Scientist: The target is a TonB C-terminal domain-containing protein from Chryseobacterium: MEAGNSKRRTCTLPIYFSIDIEEILKLNLNIYIWQNLIMKRLLICLSILFYQVYFSQAASEASISYSVPEDIAQKFNYKAWNDENKLMTIPEFPGGISEFRKEFANNFDTSALQKVKGQVSTIVYFSIETDGKILQVFAQGNNAEFNQEAERTVRSIKKTWTPAKKNGAPIRYIFQVPLKMQFE

The starting design is a 94-residue minibinder: DDDDLKLFLGFGNFNPKSPEDEVKNMLEVIIEFVAKGELPEENADQLFQMMAKDFDLEMVLPILIELYEDPDKSEEEKEVAAQLIQEAIEKLAQ

Structure prediction before any mutation:
Amino acid sequence: MEAGNSKRRTCTLPIYFSIDIEEILKLNLNIYIWQNLIMKRLLICLSILFYQVYFSQAASEASISYSVPEDIAQKFNYKAWNDENKLMTIPEFPGGISEFRKEFANNFDTSALQKVKGQVSTIVYFSIETDGKILQVFAQGNNAEFNQEAERTVRSIKKTWTPAKKNGAPIRYIFQVPLKMQFE
Amino acid sequence: DDDDLKLFLGFGNFNPKSPEDEVKNMLEVIIEFVAKGELPEENADQLFQMMAKDFDLEMVLPILIELYEDPDKSEEEKEVAAQLIQEAIEKLAQ
């Protein structure tokens, strides 16, 4: 069809196929470039969605709960709260987690670790009470000296947390901080 | 070399070169501990939420993708990074 074929005898389509090849090539090149740039991102996103569906099926067969290890929960005399309550808020340190990290680093004394070699790791569990103060602290990791210094450091941080809340009321919360160090 | 490179605190290096380096170090520790089964996924999400309040998610997301694409990460670590990427995308969409 050209503009002159408007008389309904036949509708030719040559004009659709005769569109400027240069314009079509520029559009196709831009599409290919754009598709290549986003294709990697799309494949990553699709892989994440497929991964999520796969793991969601596994998680639906297992009860998902707030996971304080049973020995830690017993040690802290802690009864697990309902992990399915989406109205819960987490505790907040004044100035955020970055400020907590700075204060932890400033108080952490590596002199107690001079005999330690290789990699050490721990999780420091500490209770943040309904008044925002830390009460119980316990580090569970692969090196007793590292655990002891991590516990001491947490106890030395005196700033009051904003406590966790459930349905607007402050609740006791067991915070878990993973720590790792590598020594020569 | 020197002692400054030996210490990680929960969420990474005490002496980060930049805010991006600080975020990367925190994410690496979270991802590693979840991948090993030592930190529950829910608690990792809570640590991530705290981190996301201090740092712009538009800065955090590219770092997560970098960790996901890192050939030195295990398959378990990449799975954790992928979960955190999804959470970041969902929060950015809100």

Where do they meet?

Colleague: The binder's first strand pairs with the target strand around Lys180 and Gln182. Its first two helices cover target Tyr173 to Lys180 and the helix carrying Ile97 and Arg101. All structures and binding effects here are computed, not measured.

Scientist: I'll compare each binder mutant with the best design so far, the template. Take phenylalanine 14 to valine with leucine 39 to isoleucine, both in loops. Phe14 rests on target Ala105, while Leu39 grazes target Ile123, Gln176 and Pro178. Is the effect on affinity positive, negative, or null?

Colleague: Negative, as predicted by the model. Val14 keeps Ala105 and Ile39 settles against Ile123 and Pro178, but binder Leu47 loses target Phe175. Branching near the backbone may disturb either loop.

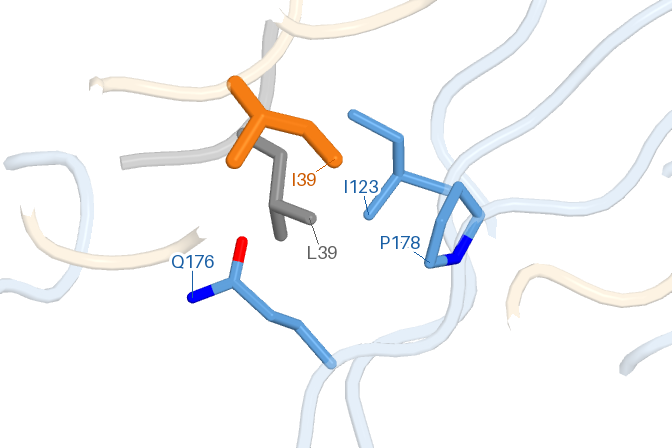
Leucine 39 to isoleucine, with the old side chain gray, the new one orange, and target Ile123, Gln176 and Pro178 blue. Throughout, dashed lines are the polar contacts of just the one model drawn; the discussion ignores those that don't recur across predictions.

Scientist: In helix 2, Asn43 hydrogen-bonds to target Gln176, and Met51 brushes target Ile97. Does asparagine 43 to glutamine with methionine 51 to isoleucine hurt binding?

Colleague: No, it's predicted to help, and this becomes the template. Gln43 touches Gln176 without that bond, and Ile51 still only brushes Ile97. Binder Met26 and Lys53 gain packing against target Ile97 and Glu92, suggesting a better overall fit, though neither mutation can be credited alone.

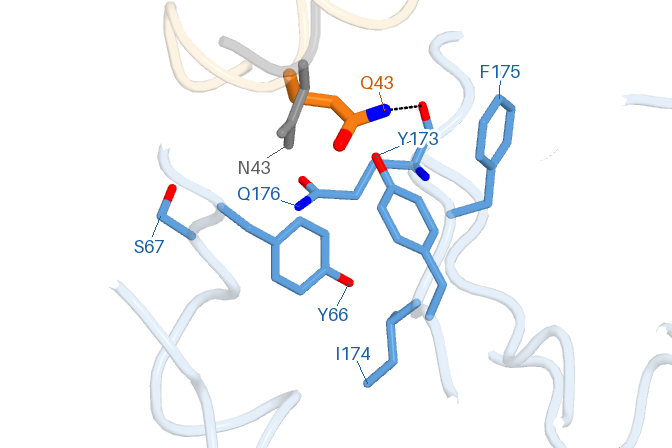
Asparagine 43 to glutamine beside target Tyr173, Phe175 and Gln176.

Scientist: Glu32, in helix 1, forms a salt bridge with target Lys180. What does glutamate 32 to alanine do to affinity?

Colleague: It sharply reduces predicted affinity, and the mutant can't be placed reliably on the target. Alanine has neither the charge nor the reach to pair with that lysine, which probably explains the drop.

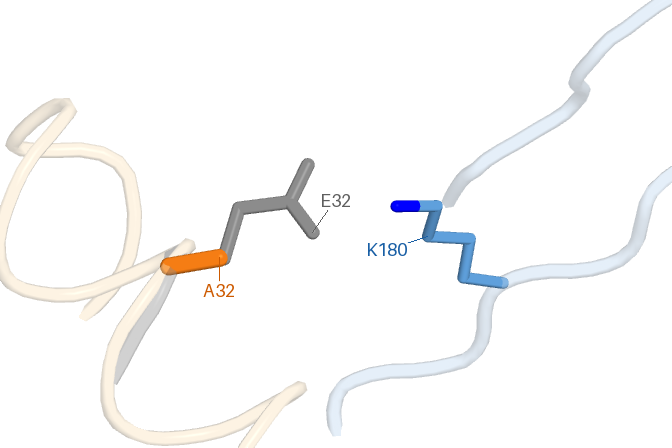
Glutamate 32 to alanine near target Lys180, with the mutant laid onto the template's pose.

Scientist: Lys6, in the strand, bonds backbone to backbone with target Gln182 and touches Phe183. Gln43 lies against target Gln176. Would I regret ordering lysine 6 to arginine with glutamine 43 to tyrosine?

Colleague: Probably; modelled binding gets worse. Arg6 keeps the bond but loses Phe183, while Tyr43 meets target Tyr173 and bonds to Gln176's backbone. Binder Met26 and Glu32 lose packing against target Ile97 and Lys180, which may outweigh the gains.

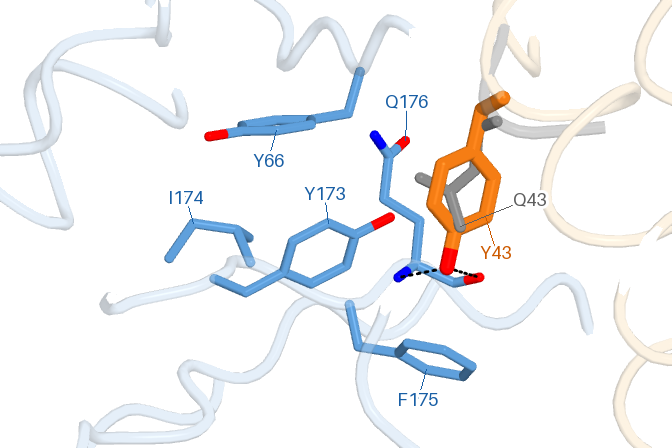
Glutamine 43 to tyrosine beside target Tyr66, Tyr173 and Gln176.

Scientist: In this template, Phe14 touches target Phe104, Ala105 and Phe108. Characterise the outcome of phenylalanine 14 to tyrosine.

Colleague: Essentially unchanged predicted binding, so the template stays. Tyr14 lies against target Arg101 and Ala105, perhaps trading one modest set of contacts for another.

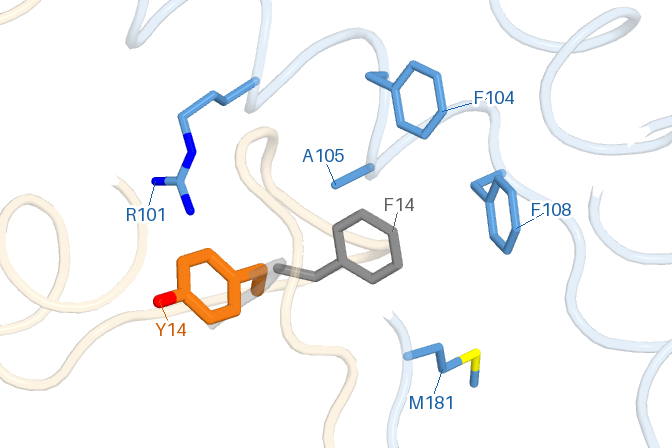
Phenylalanine 14 to tyrosine among target Arg101, Phe104, Ala105 and Phe108.

Scientist: Glu90, in helix 4, has no lasting contact with the target. Is the effect of glutamate 90 to isoleucine positive, negative, or null?

Colleague: Null, by the prediction. Isoleucine finds no steady partner either, so removing the charge probably matters little to the interface.

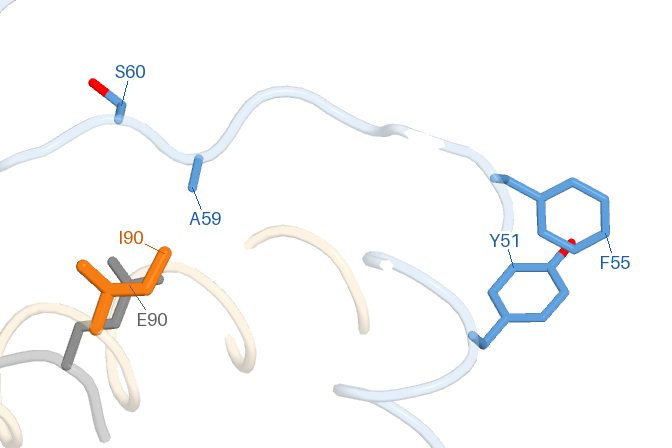
Glutamate 90 to isoleucine with target Tyr51, Phe55, Ala59 and Ser60.

Scientist: Does phenylalanine 14 to serine hurt binding, given that it removes the ring lying against target Phe104 and Phe108?

Colleague: No, computed binding is essentially unchanged. Ser14 touches only target Ala105, which suggests the ring contributes little overall.

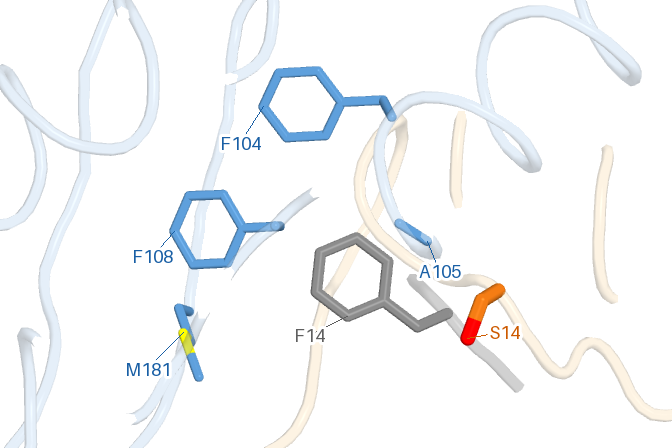
Phenylalanine 14 to serine near target Phe104, Ala105 and Phe108.

Scientist: And what does phenylalanine 14 to lysine do to affinity, replacing that same ring with a charged chain?

Colleague: It raises predicted affinity, and Lys14 joins the template. It keeps target Ala105 and hydrogen-bonds to Phe108's backbone, while binder Leu9 gains a backbone bond with target Lys180. A flexible chain with a polar tip may suit this edge of the target helix.

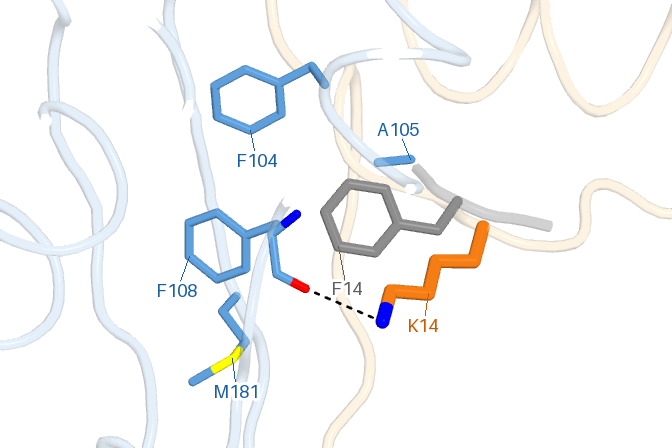
Phenylalanine 14 to lysine near target Phe104, Ala105 and Phe108.

Scientist: Next door, Asn13 bonds through its backbone to target Arg101. Does the asparagine 13 to glutamine mutant retain less affinity than the template?

Colleague: No, it's expected to retain about the same, and Asn13 stays. Gln13 makes the same bond, presumably because the side chain isn't involved.

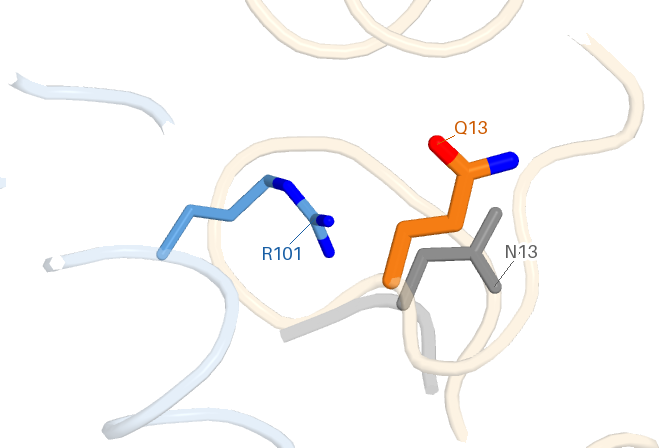
Asparagine 13 to glutamine beside target Arg101.

Scientist: Lys14 holds target Ala105 and the Phe108 backbone. Is the effect of lysine 14 to tryptophan positive, negative, or null?

Colleague: Negative, in the model. Trp14 keeps only Ala105, and binder Leu7 loses its backbone bond with target Gln182. The large ring finds no extra partners and may unsettle the strand pairing.

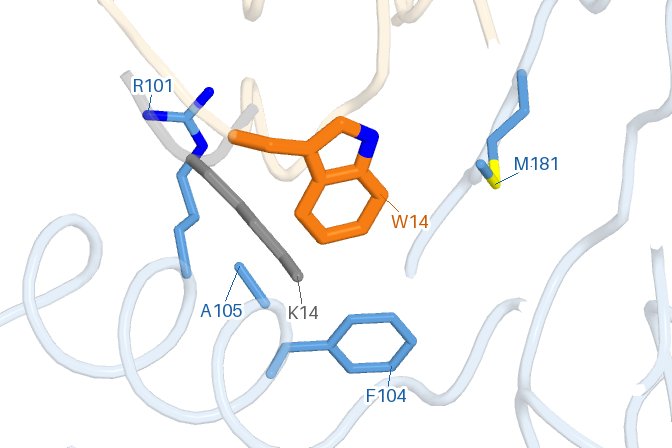
Lysine 14 to tryptophan near target Arg101, Phe104 and Ala105, with the template laid onto the mutant's pose.

Scientist: Loop residue Phe11 nestles among target Ile97, Arg101, Val177 and Pro178, while Ala93, in helix 4, has no steady target partner. Does phenylalanine 11 to tyrosine with alanine 93 to tyrosine hurt?

Colleague: Yes, it hurts predicted binding. Tyr11 merely skims Arg101, Tyr93 stays unengaged, and two backbone bonds between the paired strands disappear. A hydroxyl may fit poorly in that largely nonpolar pocket, though the pair doesn't isolate it.

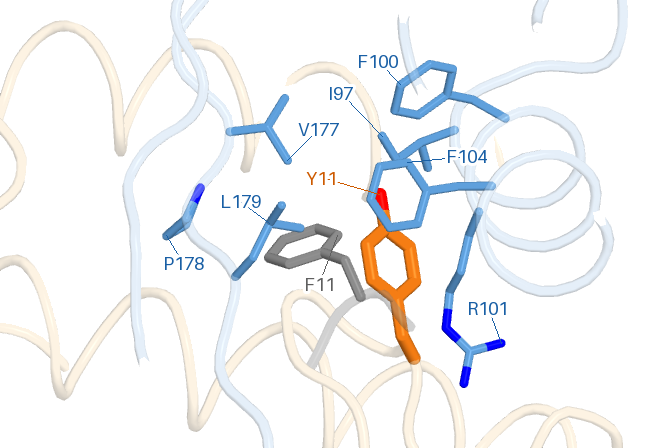
Phenylalanine 11 to tyrosine among target Ile97, Arg101, Val177 and Pro178.

Scientist: What does phenylalanine 11 to valine do on its own, in that same pocket?

Colleague: It reduces computed affinity. Val11 keeps target Arg101 but loses Ile97, Val177 and Pro178. Although hydrophobic, valine seems too short to bridge the target's helix and strand.

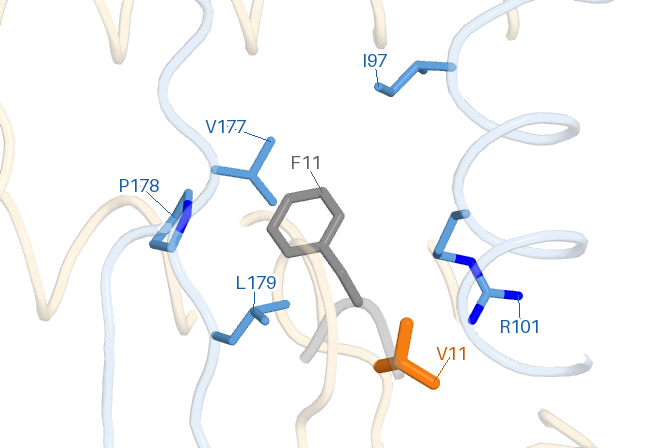
Phenylalanine 11 to valine among target Ile97, Arg101, Val177 and Pro178.

Scientist: Strand residue Leu9 touches target Lys180 and pairs with its backbone, and Gln43 rests on target Gln176. Would I regret ordering leucine 9 to serine with glutamine 43 to glutamate?

Colleague: Not really; predicted binding is about unchanged, and neither is kept. Ser9 preserves the backbone bond but loses the packing. Glu43 adds hydrogen bonds to target Tyr173 and Gln176's backbone, while binder Lys14 loses its bond to target Phe108. Gains and losses may cancel.

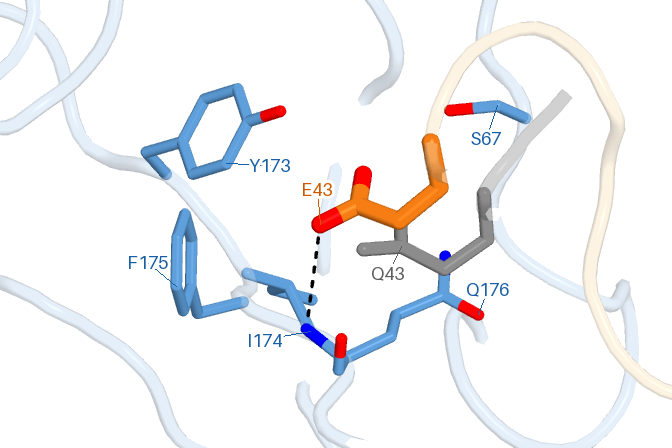
Glutamine 43 to glutamate beside target Ser67, Tyr173 and Gln176.

Scientist: Gln46, in helix 2, touches target Ile90 and hydrogen-bonds to Tyr173. Characterise the outcome of glutamine 46 to histidine.

Colleague: Improved binding in the model, so His46 enters the template. It keeps both interactions and adds packing against target Tyr66 and Tyr173. Its ring probably helps by offering the tyrosines a flat face while still hydrogen-bonding.

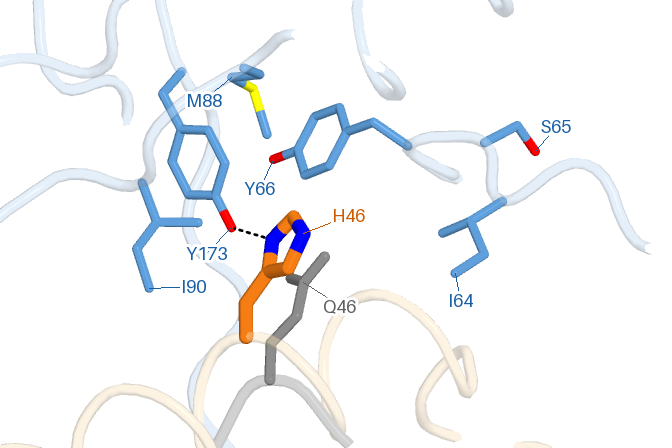
Glutamine 46 to histidine among target Tyr66, Ile90 and Tyr173.

Scientist: Asp2, in the binder's opening loop, touches target Phe183. Does the aspartate 2 to glutamate mutant retain less affinity?

Colleague: No, predicted affinity is about the same, and Asp2 stays. Glu2 has no lasting target contact, so that touch is probably dispensable.

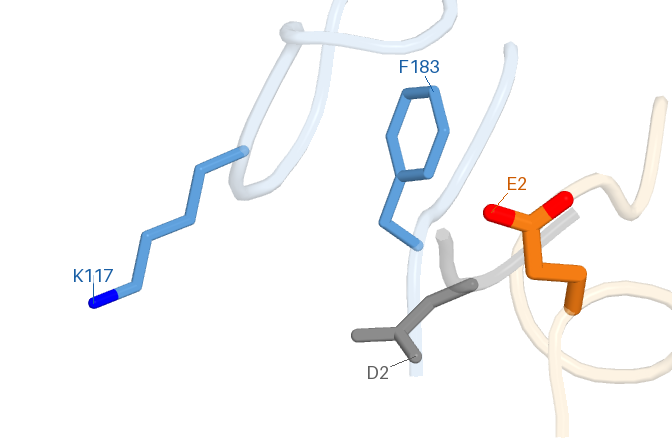
Aspartate 2 to glutamate near target Lys117 and Phe183.

Scientist: Strand residue Phe8 sits among target Phe104, Phe108, Phe146, Lys180 and Met181. Leu47, in helix 2, touches target Phe175. Is phenylalanine 8 to leucine with leucine 47 to tyrosine positive, negative, or null?

Colleague: Null, as computed, so the template stands. Leu8 makes no steady contact, whereas Tyr47 spreads over target Ile97, Phe175, Gln176 and Pro178 and bonds to Gln176's backbone. One may offset the other, but only single mutants could tell.

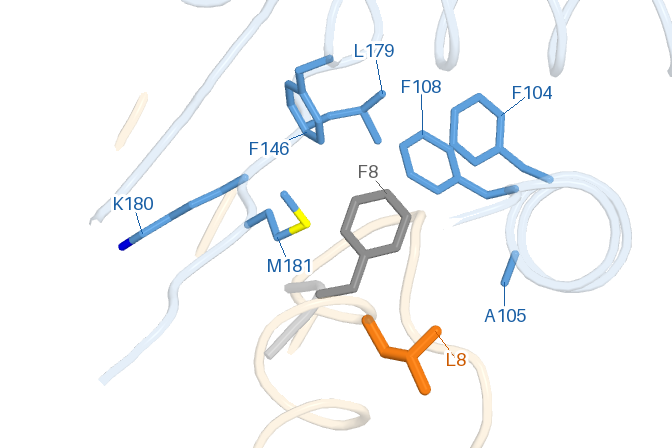
Phenylalanine 8 to leucine among target Phe104, Phe108, Phe146 and Met181.

Scientist: Which design comes out best?

Colleague: The one carrying Lys14, Gln43, His46 and Ile51, predicted to bind far better than the start: DDDDLKLFLGFGNKNPKSPEDEVKNMLEVIIEFVAKGELPEEQADHLFQMIAKDFDLEMVLPILIELYEDPDKSEEEKEVAAQLIQEAIEKLAQ

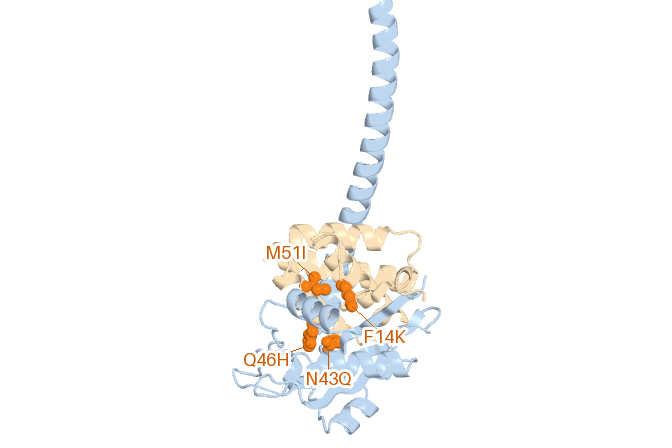
The final complex, with the target pale blue, the binder pale orange, and side chains that differ from the start as orange spheres.

Scientist: So what does this target want from a binder?

Colleague: The predictions favor a binder strand paired with the target's backbone from Lys180 to Glu184, a phenylalanine at 11 spanning target Ile97 and Pro178, and an acidic side chain at 32 facing target Lys180. They also favor a hydrogen-bonding ring at 46 beside target Tyr66 and Tyr173, and Gln43 together with Ile51. Lysine does best at 14, although its bond to target Phe108 comes and goes and may not be the whole reason.

Binder Phe33 and Met50 supply hydrophobic packing, and Glu22, Lys53 and Asp54 supply polar contacts, though no mutant tests them. The predictions argue against cutting Glu32 down to alanine, shrinking Phe11 or putting tryptophan at 14, and less firmly against tyrosine at 11 or 43. An added hydrogen bond needs weighing against whatever the rest of the interface loses.